A nanobody against a Streptomyces PqqD family protein

The surface that this nanobody covers on its target, a PqqD family protein from Streptomyces, is mostly helical and rich in acidic side chains, with short stretches of loop alongside.

Target sequence: MSDSAQLPAARVPRIPLNVRLRRHRGRHLAIGYEHALELSETAVFIWQRVDGRTDVATLAEAVSAEYGIGADEAAADVLELLQELAGHQLLVWEDQDGGAPA

Starting nanobody: QVQLVESGGGLVQAGGSLRLSCAASGRTFSLYSIAWFRQAPGKEREFVAAVSRRGYTNYADSVKGRFTISRDNAKNTVFLQMNSLKPEDTAVYYCAADLDRLSSRKPGSYSYWGQGTQVTVSS

Modelled complex:
């Protein structure tokens, strides 16, 4: 039974070394060994800030500032994107304790 | 692709109210985030309000508390209720849409635009 309602915002994502962001004909693709995912302009903004040291909460603050949107909306969007990338093996999560921002 | 048609503009006295509608044609209106922008003669286009496809709302400071954006996905329509109108609200109001998920203030976030409806607030 899950009991950790706030853990996702403290999680730290990282882009695996084999995953690249490529631009092709005005489209942005995150490309790994077996999967590729087209990224919207907002998704590229987030992806470029995933550095293995920045938690979801901090990424959401950057989105909120850049697009002029509220904190709840930014957090939901960041989490949705990162979970989609992880499901395609284009992103990994650091250990919760080892990945927390300084 | 989507086509957007604004309606509901007109002449109103200061302190009055108007309700703008943005009717969308095309596929899957519920997947779009929708915004209103406005442009007065000789001025830059400015953000007014937005509603994301998930229902998050965002307002320019100058209209907060006076304007309300809402969407009715069953009718493929977004509304802008404008109360306590002021002469400085006079502008052409544009509806804009995009498949991205955010209620962004940035005009560059929106791929589709209507042709606009004139709102004139007289003193």
């Amino acid at each position: 039974m899950s009991d950790s309602a706030q853990l996702p915002a403290a999680r730290v994502p990282r882009i695996p070394l084999n995953v690249r962001l490529r631009r092709h004909r005005g489209r942005h693709l995150a490309i790994g060994y077996e999967h590729a995912l087209e990224l919207s302009e907002t998704a590229v903004f987030i992806w470029q800030r995933v550095d293995g040291r920045t938690d979801v909460a901090t990424l959401a603050e950057a989105v909120s500032a850049e697009y002029g949107i509220g904190a709840d909306e930014a957090a939901a969007d960041v989490l949705e994107l990162l979970q989609e990338l992880a499901g395609h093996q284009l992103l990994v999560w650091e250990d919760q304790d080892g990945g927390a921002p300084a | 692709q989507v086509q957007l048609v604004e309606s509901g503009g007109g002449l109103v006295q200061a302190g009055g109210s108007l309700r703008l509608s943005c009717a969308a044609s095309g596929r899957t209106f519920s997947l779009y985030s929708i915004a209103w922008f406005r442009q007065a003669p000789g001025k830059e286009r400015e953000f007014v309000a937005a509603v994301s496809r998930r229902g998050y709302t965002n307002y320019a400071d100058s209209v907060k508390g006076r304007f309300t954006i809402s969407r009715d996905n069953a009718k493929n329509t977004v509304f802008l209720q404008m109360n306590s109108l002021k002469p400085e609200d006079t502008a052409v109001y544009y509806c804009a849409a995009d498949l991205d998920r955010l209620s962004s203030r940035k005009p560059g976030s929106y791929s589709y635009w209507g042709q606009g409806t004139q709102v004139t607030v007289s003193s």

On the target, Glu41, Thr42, Glu66, Tyr67 and the stretch from Asp72 to Glu84 contribute helical surface, while Ser40, Gly68 and Ile69 lie in loops. The nanobody meets them with CDR2 and CDR3. Numbering is sequential along each chain and follows no antibody scheme.

All structures and binding changes here come from a computer's assessment of predicted interfaces, and none is measured. Each mutant is made from the current lead, initially the starting nanobody, and compared with it.

1. What does I34M+S109D, with substitutions in CDR1 and CDR3, do to binding? Result: Computed binding goes down sharply. Binder Ile34 has no lasting contact with the target, and Ser109 only grazes the target's Tyr67. The mutant cannot be placed reliably, and neither substitution can be singled out as the cause.

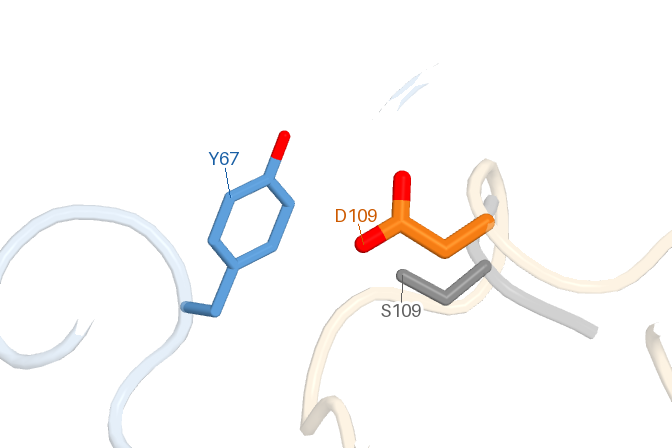
S109D near the target's Tyr67, with the old side chain gray, the new one orange and target residues blue. In every panel, a dashed line is a polar contact in that particular model; the text counts only contacts that most of the models share.

2. How does D100E+L102I in CDR3 fare? Result: The pair is predicted to strengthen binding and becomes the current lead. Binder Asp100 hydrogen-bonds only to the target's Thr42. The longer Glu100 lies against Ser40 and Thr42, bonding to both and to the backbone of Glu41 and Thr42, despite Glu41's nearby negative charge. Ile102 keeps leucine's contacts with the target's Thr42, Tyr67, Ile69 and Asp77. Glutamate's extra reach is a plausible explanation, though the substitutions are not tested separately.

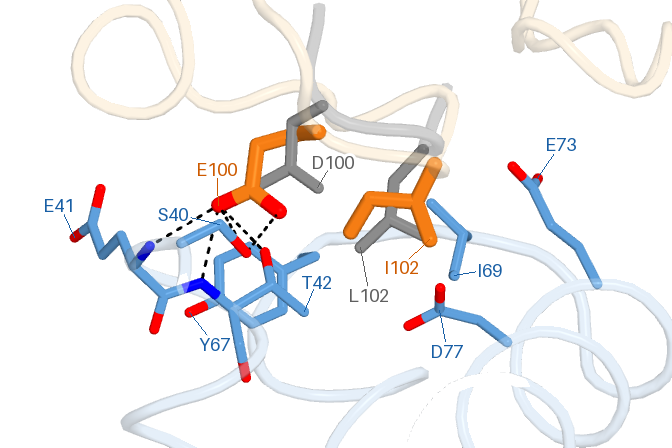
D100E+L102I with target residues including Ser40, Glu41, Thr42, Tyr67 and Ile69.

3. What follows when R54F+R101G replaces an arginine in each of CDR2 and CDR3? Result: The modelled interaction gets much weaker. In the lead, binder Arg54 forms a salt bridge with the target's Glu80, while Arg101 pairs with Asp77 and Glu80 and rests against Glu80 and Leu81. No dependable complex emerges for the mutant, probably because neither replacement can complement those acids.

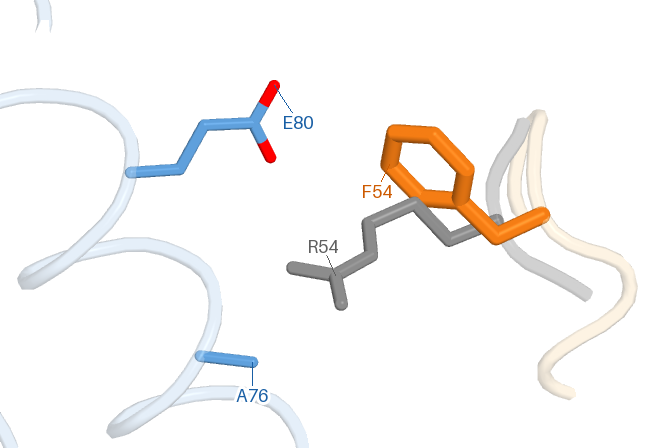
R54F, laid onto the earlier design's pose, near the target's Ala76 and Glu80.

4. How does arginine compare with tyrosine in CDR2, in Y56R? Result: This mutant is a far poorer predicted binder. The binder's Tyr56 lies across the target's Asp72, Glu73 and Ala76, and with arginine the binding mode becomes uncertain. A positive charge might seem well suited to those acids, but the broad aromatic ring appears to matter more.

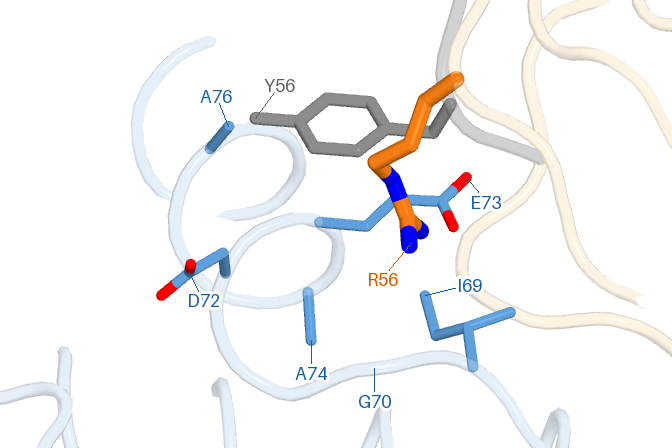
Y56R, laid onto the earlier design's pose, with target residues including Asp72, Glu73 and Ala76.

5. What is the effect of R54T, a single substitution in CDR2? Result: It is predicted to weaken binding greatly. The binder's salt bridge to the target's Glu80 disappears, and the short, neutral Thr54 finds no lasting partner. With nothing else substituted, this suggests that the charge and reach of Arg54 matter in their own right.

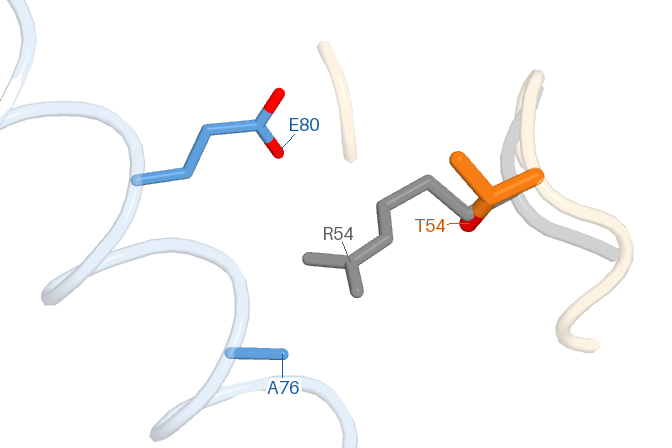
R54T beside the target's Ala76 and Glu80.

6. What happens when L99R puts a charge in place of a CDR3 leucine? Result: Computed binding goes up, and L99R joins the current lead. Neither leucine nor arginine at binder position 99 touches the target consistently, and Glu100 even loses its close packing with the target's Thr42. The contacts do not explain the gain, although added positive charge may suit so acidic a partner.

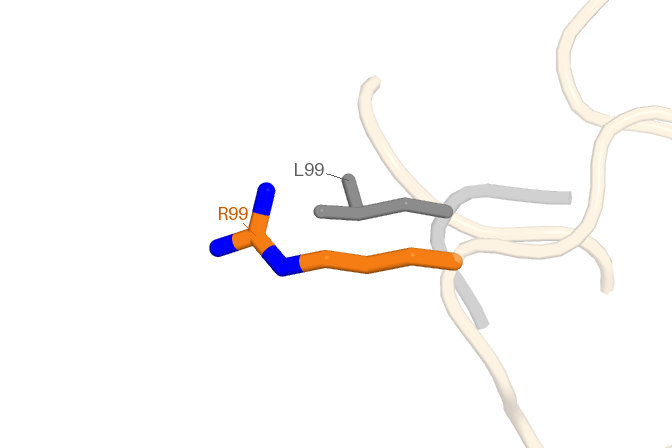
L99R, with no target residue close enough to be drawn.

7. Does S109G, late in CDR3, make a difference? Result: The modelled interaction becomes far weaker. Binder Ser109 merely brushes the target's Tyr67, yet the glycine mutant has no trustworthy placement. So slight a contact hardly accounts for this. Serine may help to shape the loop, which would also fit the outcome of I34M+S109D.

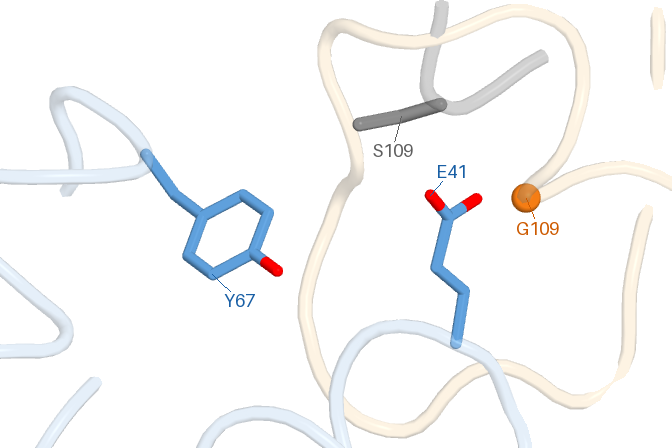
S109G near the target's Glu41 and Tyr67.

8. How do the conservative CDR3 substitutions R101K+I102V compare with the lead? Result: Together they make a much poorer predicted binder. Binder Arg101 forms salt bridges with the target's Asp77 and Glu80, whereas Lys101 only skims these acids and Glu73. The smaller Val102 meets the target's Ile69, Glu73 and Asp77 but loses isoleucine's contact with Thr42 and Tyr67. Binder Arg54 gains a salt bridge to Asp77, evidently without making up the difference. Either substitution, or both, could be responsible.

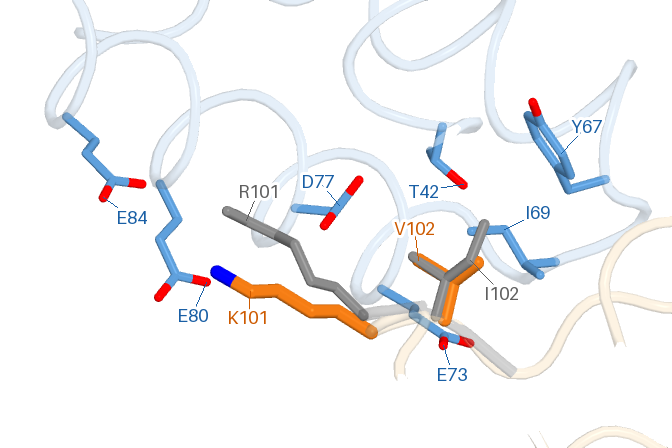
R101K+I102V with target residues including Thr42, Tyr67, Ile69, Asp77 and Glu80.

9. What does proline do in the middle of CDR3, in S103P? Result: Computed binding falls steeply. Binder Ser103 hydrogen-bonds to the target's Glu73 through both its backbone and its side chain. Proline has neither a backbone NH nor a hydroxyl and also constrains the loop, which may be why the model settles on no clear arrangement.

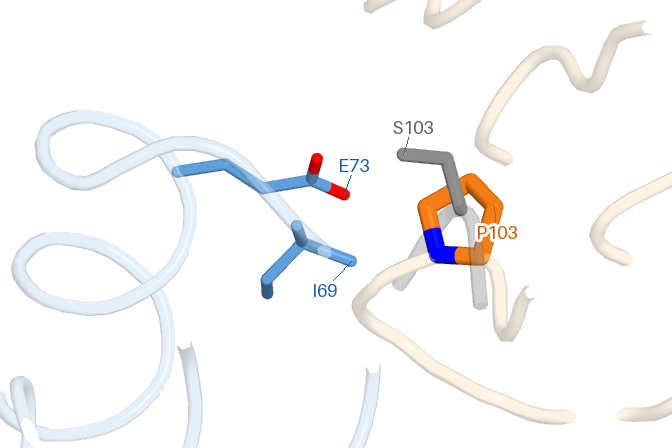
S103P, laid onto the earlier design's pose, beside the target's Ile69 and Glu73.

10. What about the adjacent CDR3 substitutions I102V+S103K? Result: They are predicted to weaken binding severely, and the mutant's position on the target is unresolved. Valine shrinks the binder side chain that nestles among the target's Thr42, Tyr67, Ile69 and Asp77. Lysine could in principle pair with the target's Glu73, but may be too long to replace serine's close hydrogen bonding. Their separate effects are unknown.

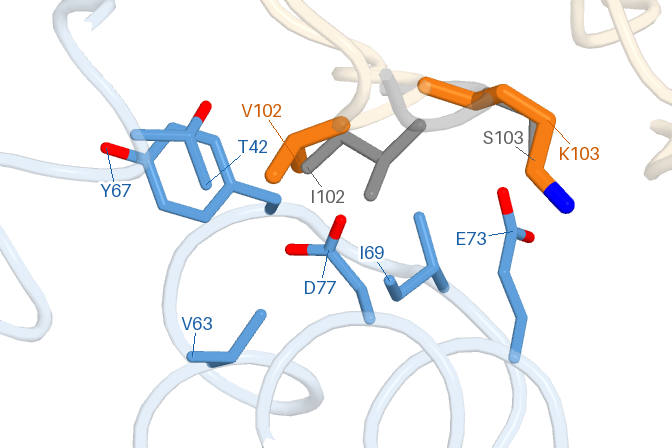
I102V+S103K, laid onto the earlier design's pose, with target residues including Thr42, Tyr67, Ile69 and Glu73.

11. How does CDR2 respond to R54L+Y56Q? Result: The modelled interaction gets substantially weaker, and no reliable binding mode is found. Leucine cannot reproduce binder Arg54's salt bridge with the target's Glu80, and glutamine lacks the ring that Tyr56 sets against Glu73 and Ala76. This agrees with the single substitutions at both positions, without showing which costs more here.

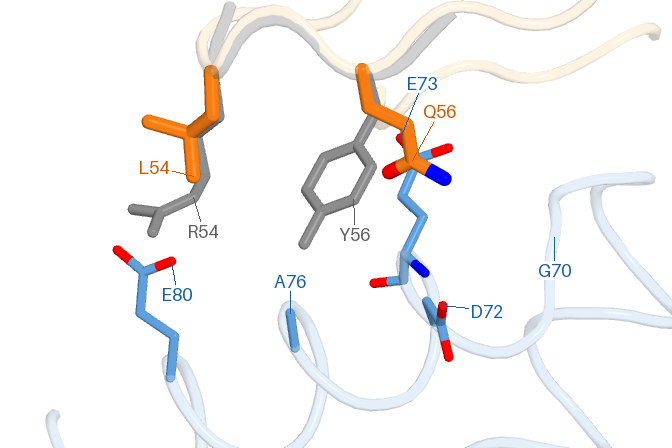
R54L+Y56Q, laid onto the earlier design's pose, with target residues including Glu73, Ala76 and Glu80.

12. What if Y56H exchanges one aromatic ring for another? Result: Computed binding drops a long way. The lead's Tyr56 covers the target's Glu73 and Ala76, while the histidine mutant cannot be positioned with any certainty. Taken with arginine and glutamine, this suggests that the site wants tyrosine's size and shape, which a smaller, more polar ring does not supply.

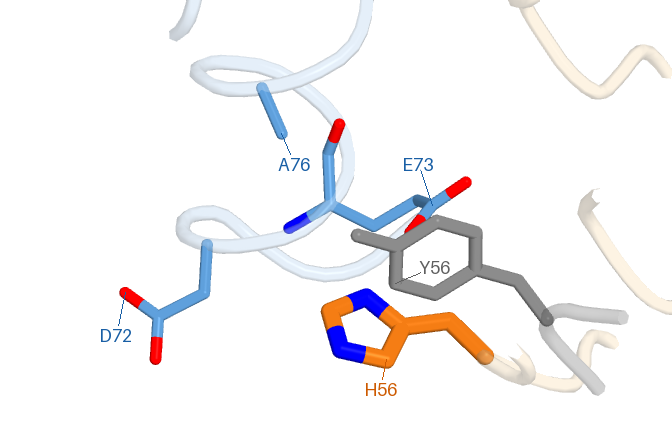
Y56H beside the target's Asp72, Glu73 and Ala76.

13. What comes of adding an acid to CDR3 with S104D? Result: The mutant is a far poorer predicted binder. Binder Ser104 sits against the target's Tyr67, and the aspartate version yields no convincing complex. A carboxylate is larger and costly to shield from water, so it probably fits badly beside this ring on an already negative surface.

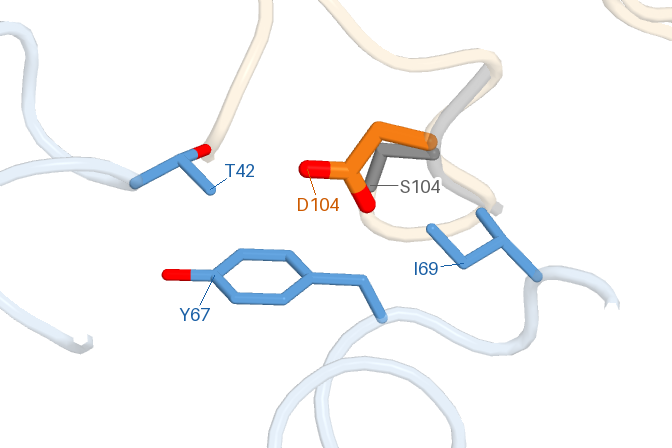
S104D near the target's Thr42, Tyr67 and Ile69.

14. How does tryptophan perform in CDR3, in R101W? Result: It is predicted to weaken binding considerably. Binder Arg101 leans on the target's Asp77 and forms salt bridges with it and Glu80. Tryptophan offers bulk without charge, and its interface is left undefined. Considering the glycine and lysine mutants too, arginine's broad, charged tip seems especially well matched to these acids.

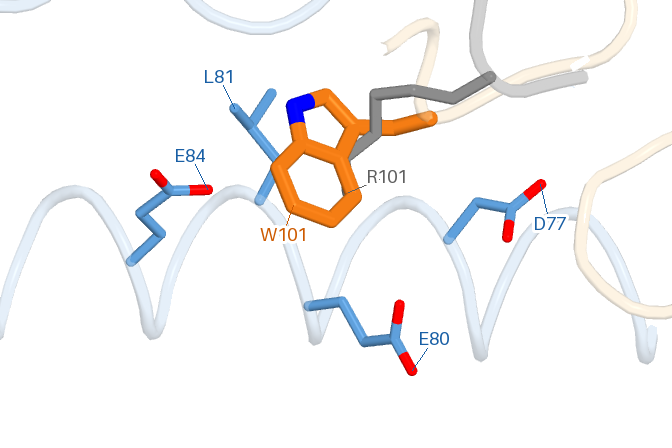
R101W with the target's Asp77, Glu80, Leu81 and Glu84.

15. What does N58H do in CDR2? Result: The modelled interaction weakens greatly. Binder Asn58 hydrogen-bonds to the backbone of the target's Gly68, and with histidine the model finds no secure placement. Histidine can form hydrogen bonds too, but its bulkier ring may not offer one at the right distance and angle.

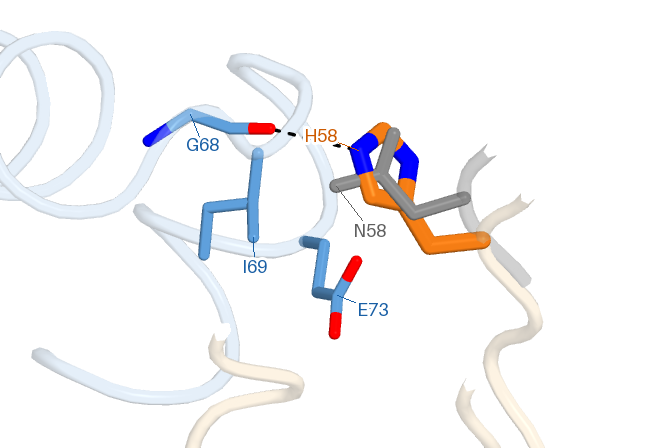
N58H near the target's Gly68, Ile69 and Glu73.

16. What happens when R105G removes a CDR3 side chain? Result: Computed binding goes down. Binder Gly105 retains the backbone-to-backbone hydrogen bond with the target's Tyr67, but loses arginine's packing against Gly68 and its bond to that residue's backbone. The surviving main-chain link may explain why the decline is smaller than for the other weakened mutants.

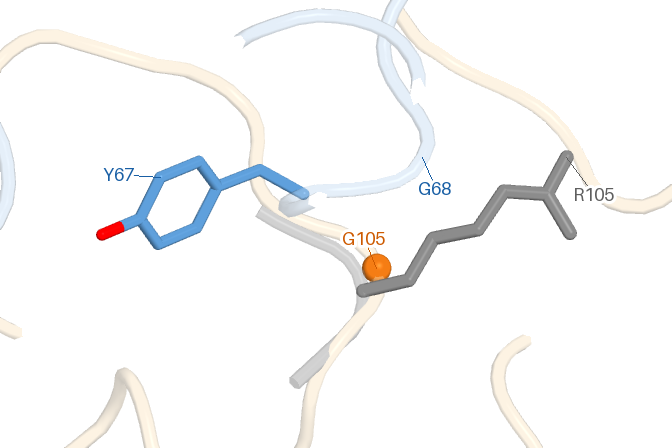
R105G beside the target's Tyr67 and Gly68.

17. What is the effect of reversing a CDR3 charge with E100R? Result: This is a much poorer predicted binder. Binder Arg100 still hydrogen-bonds to the target's Thr42, but gives up glutamate's bonds to Ser40 and the Glu41 backbone. Elsewhere, binder Asn58 loses its bond to the target's Gly68, and Lys106 its packing with Tyr67. Despite the surrounding acids, this spot seems to want an acceptor for hydroxyl and backbone NH groups.

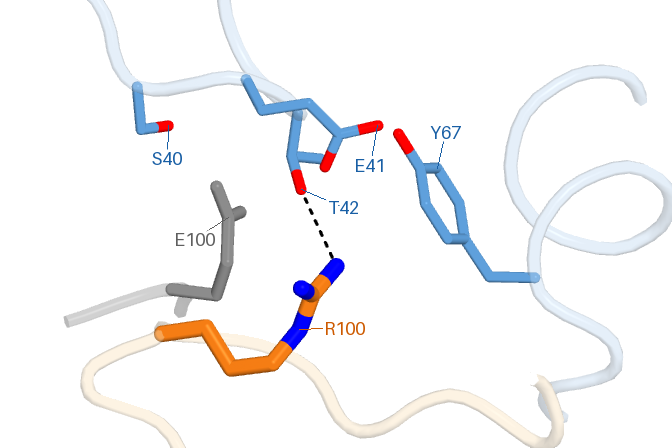
E100R with the target's Ser40, Glu41, Thr42 and Tyr67.

18. How does aspartate compare with serine in S103D? Result: It is predicted to weaken binding markedly, leaving the complex poorly defined. Binder Ser103 can donate a hydrogen bond from its hydroxyl to the target's Glu73, whereas aspartate would bring like charges together. Alongside the proline and lysine mutants, this points to a need for a small, neutral donor.

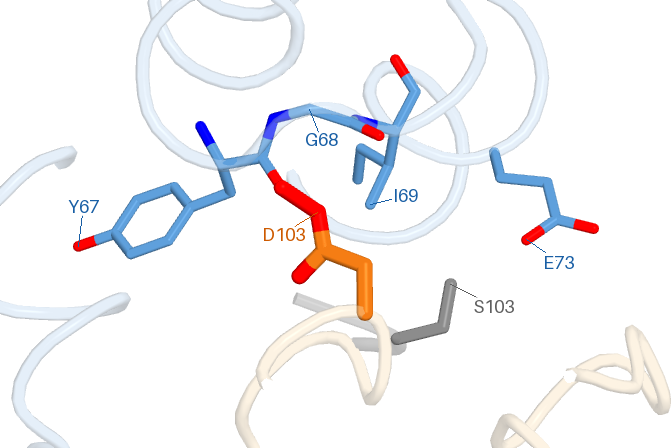
S103D near the target's Tyr67, Gly68, Ile69 and Glu73.

19. What follows when D98S removes an acid early in CDR3? Result: The modelled interaction gets stronger, and this mutant becomes the current lead. Neither residue at binder position 98 has a persistent target contact, but Glu100 regains its packing with the target's Thr42. The benefit is presumably indirect, through loop shape or reduced negative charge.

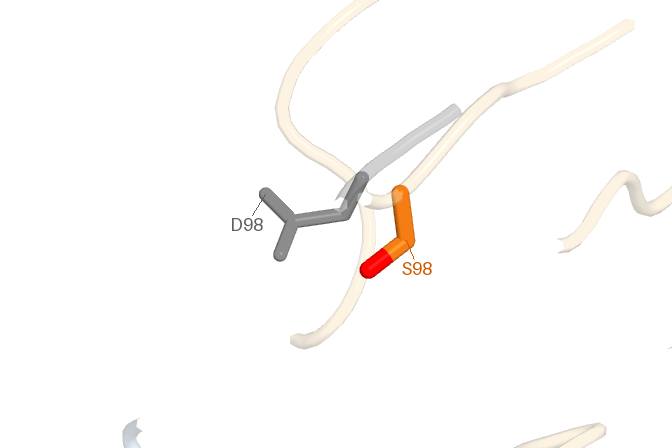
D98S, with no target residue near enough to be shown.

The best design overall carries D98S+L99R+D100E+L102I. It is a far better predicted binder than the starting nanobody, and its interface is modelled with confidence.

Final nanobody: QVQLVESGGGLVQAGGSLRLSCAASGRTFSLYSIAWFRQAPGKEREFVAAVSRRGYTNYADSVKGRFTISRDNAKNTVFLQMNSLKPEDTAVYYCAASRERISSRKPGSYSYWGQGTQVTVSS

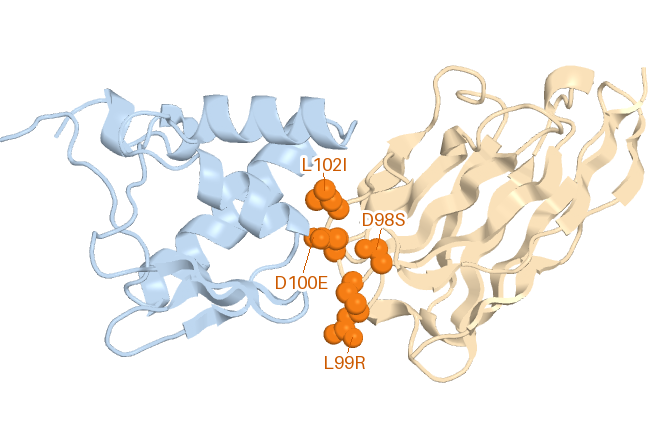
The whole final complex, with the target pale blue, the binder pale orange and side chains that differ from the start as orange spheres.

What, then, does this target want? The predictions favor arginines at binder positions 54 and 101, facing its acidic helix. In the final model both pair with the target's Glu80, and Arg101 also reaches Glu84. They favor glutamate at 100 to accept hydrogen bonds from the target's Ser40 to Thr42, and a hydrophobic side chain of isoleucine's size at 102, among Thr42, Tyr67 and Ile69.

Around these, the modelled interface relies on the binder's Tyr56 to cover Asp72 and Glu73, Ser103 to bond with Glu73, and a small Ser104 against Tyr67. Binder Asn58 and Arg105 hold the target's backbone at Tyr67 and Gly68. Binder Lys106, never varied, pairs with Glu66.

Away from direct contact, the predictions favor serine at 98, arginine at 99 and keeping Ser109. They argue against acids at 103 or 104, replacing the contacting arginines, and assuming that any positive charge suits an acidic target: arginine at 56 or 100 greatly weakens computed binding.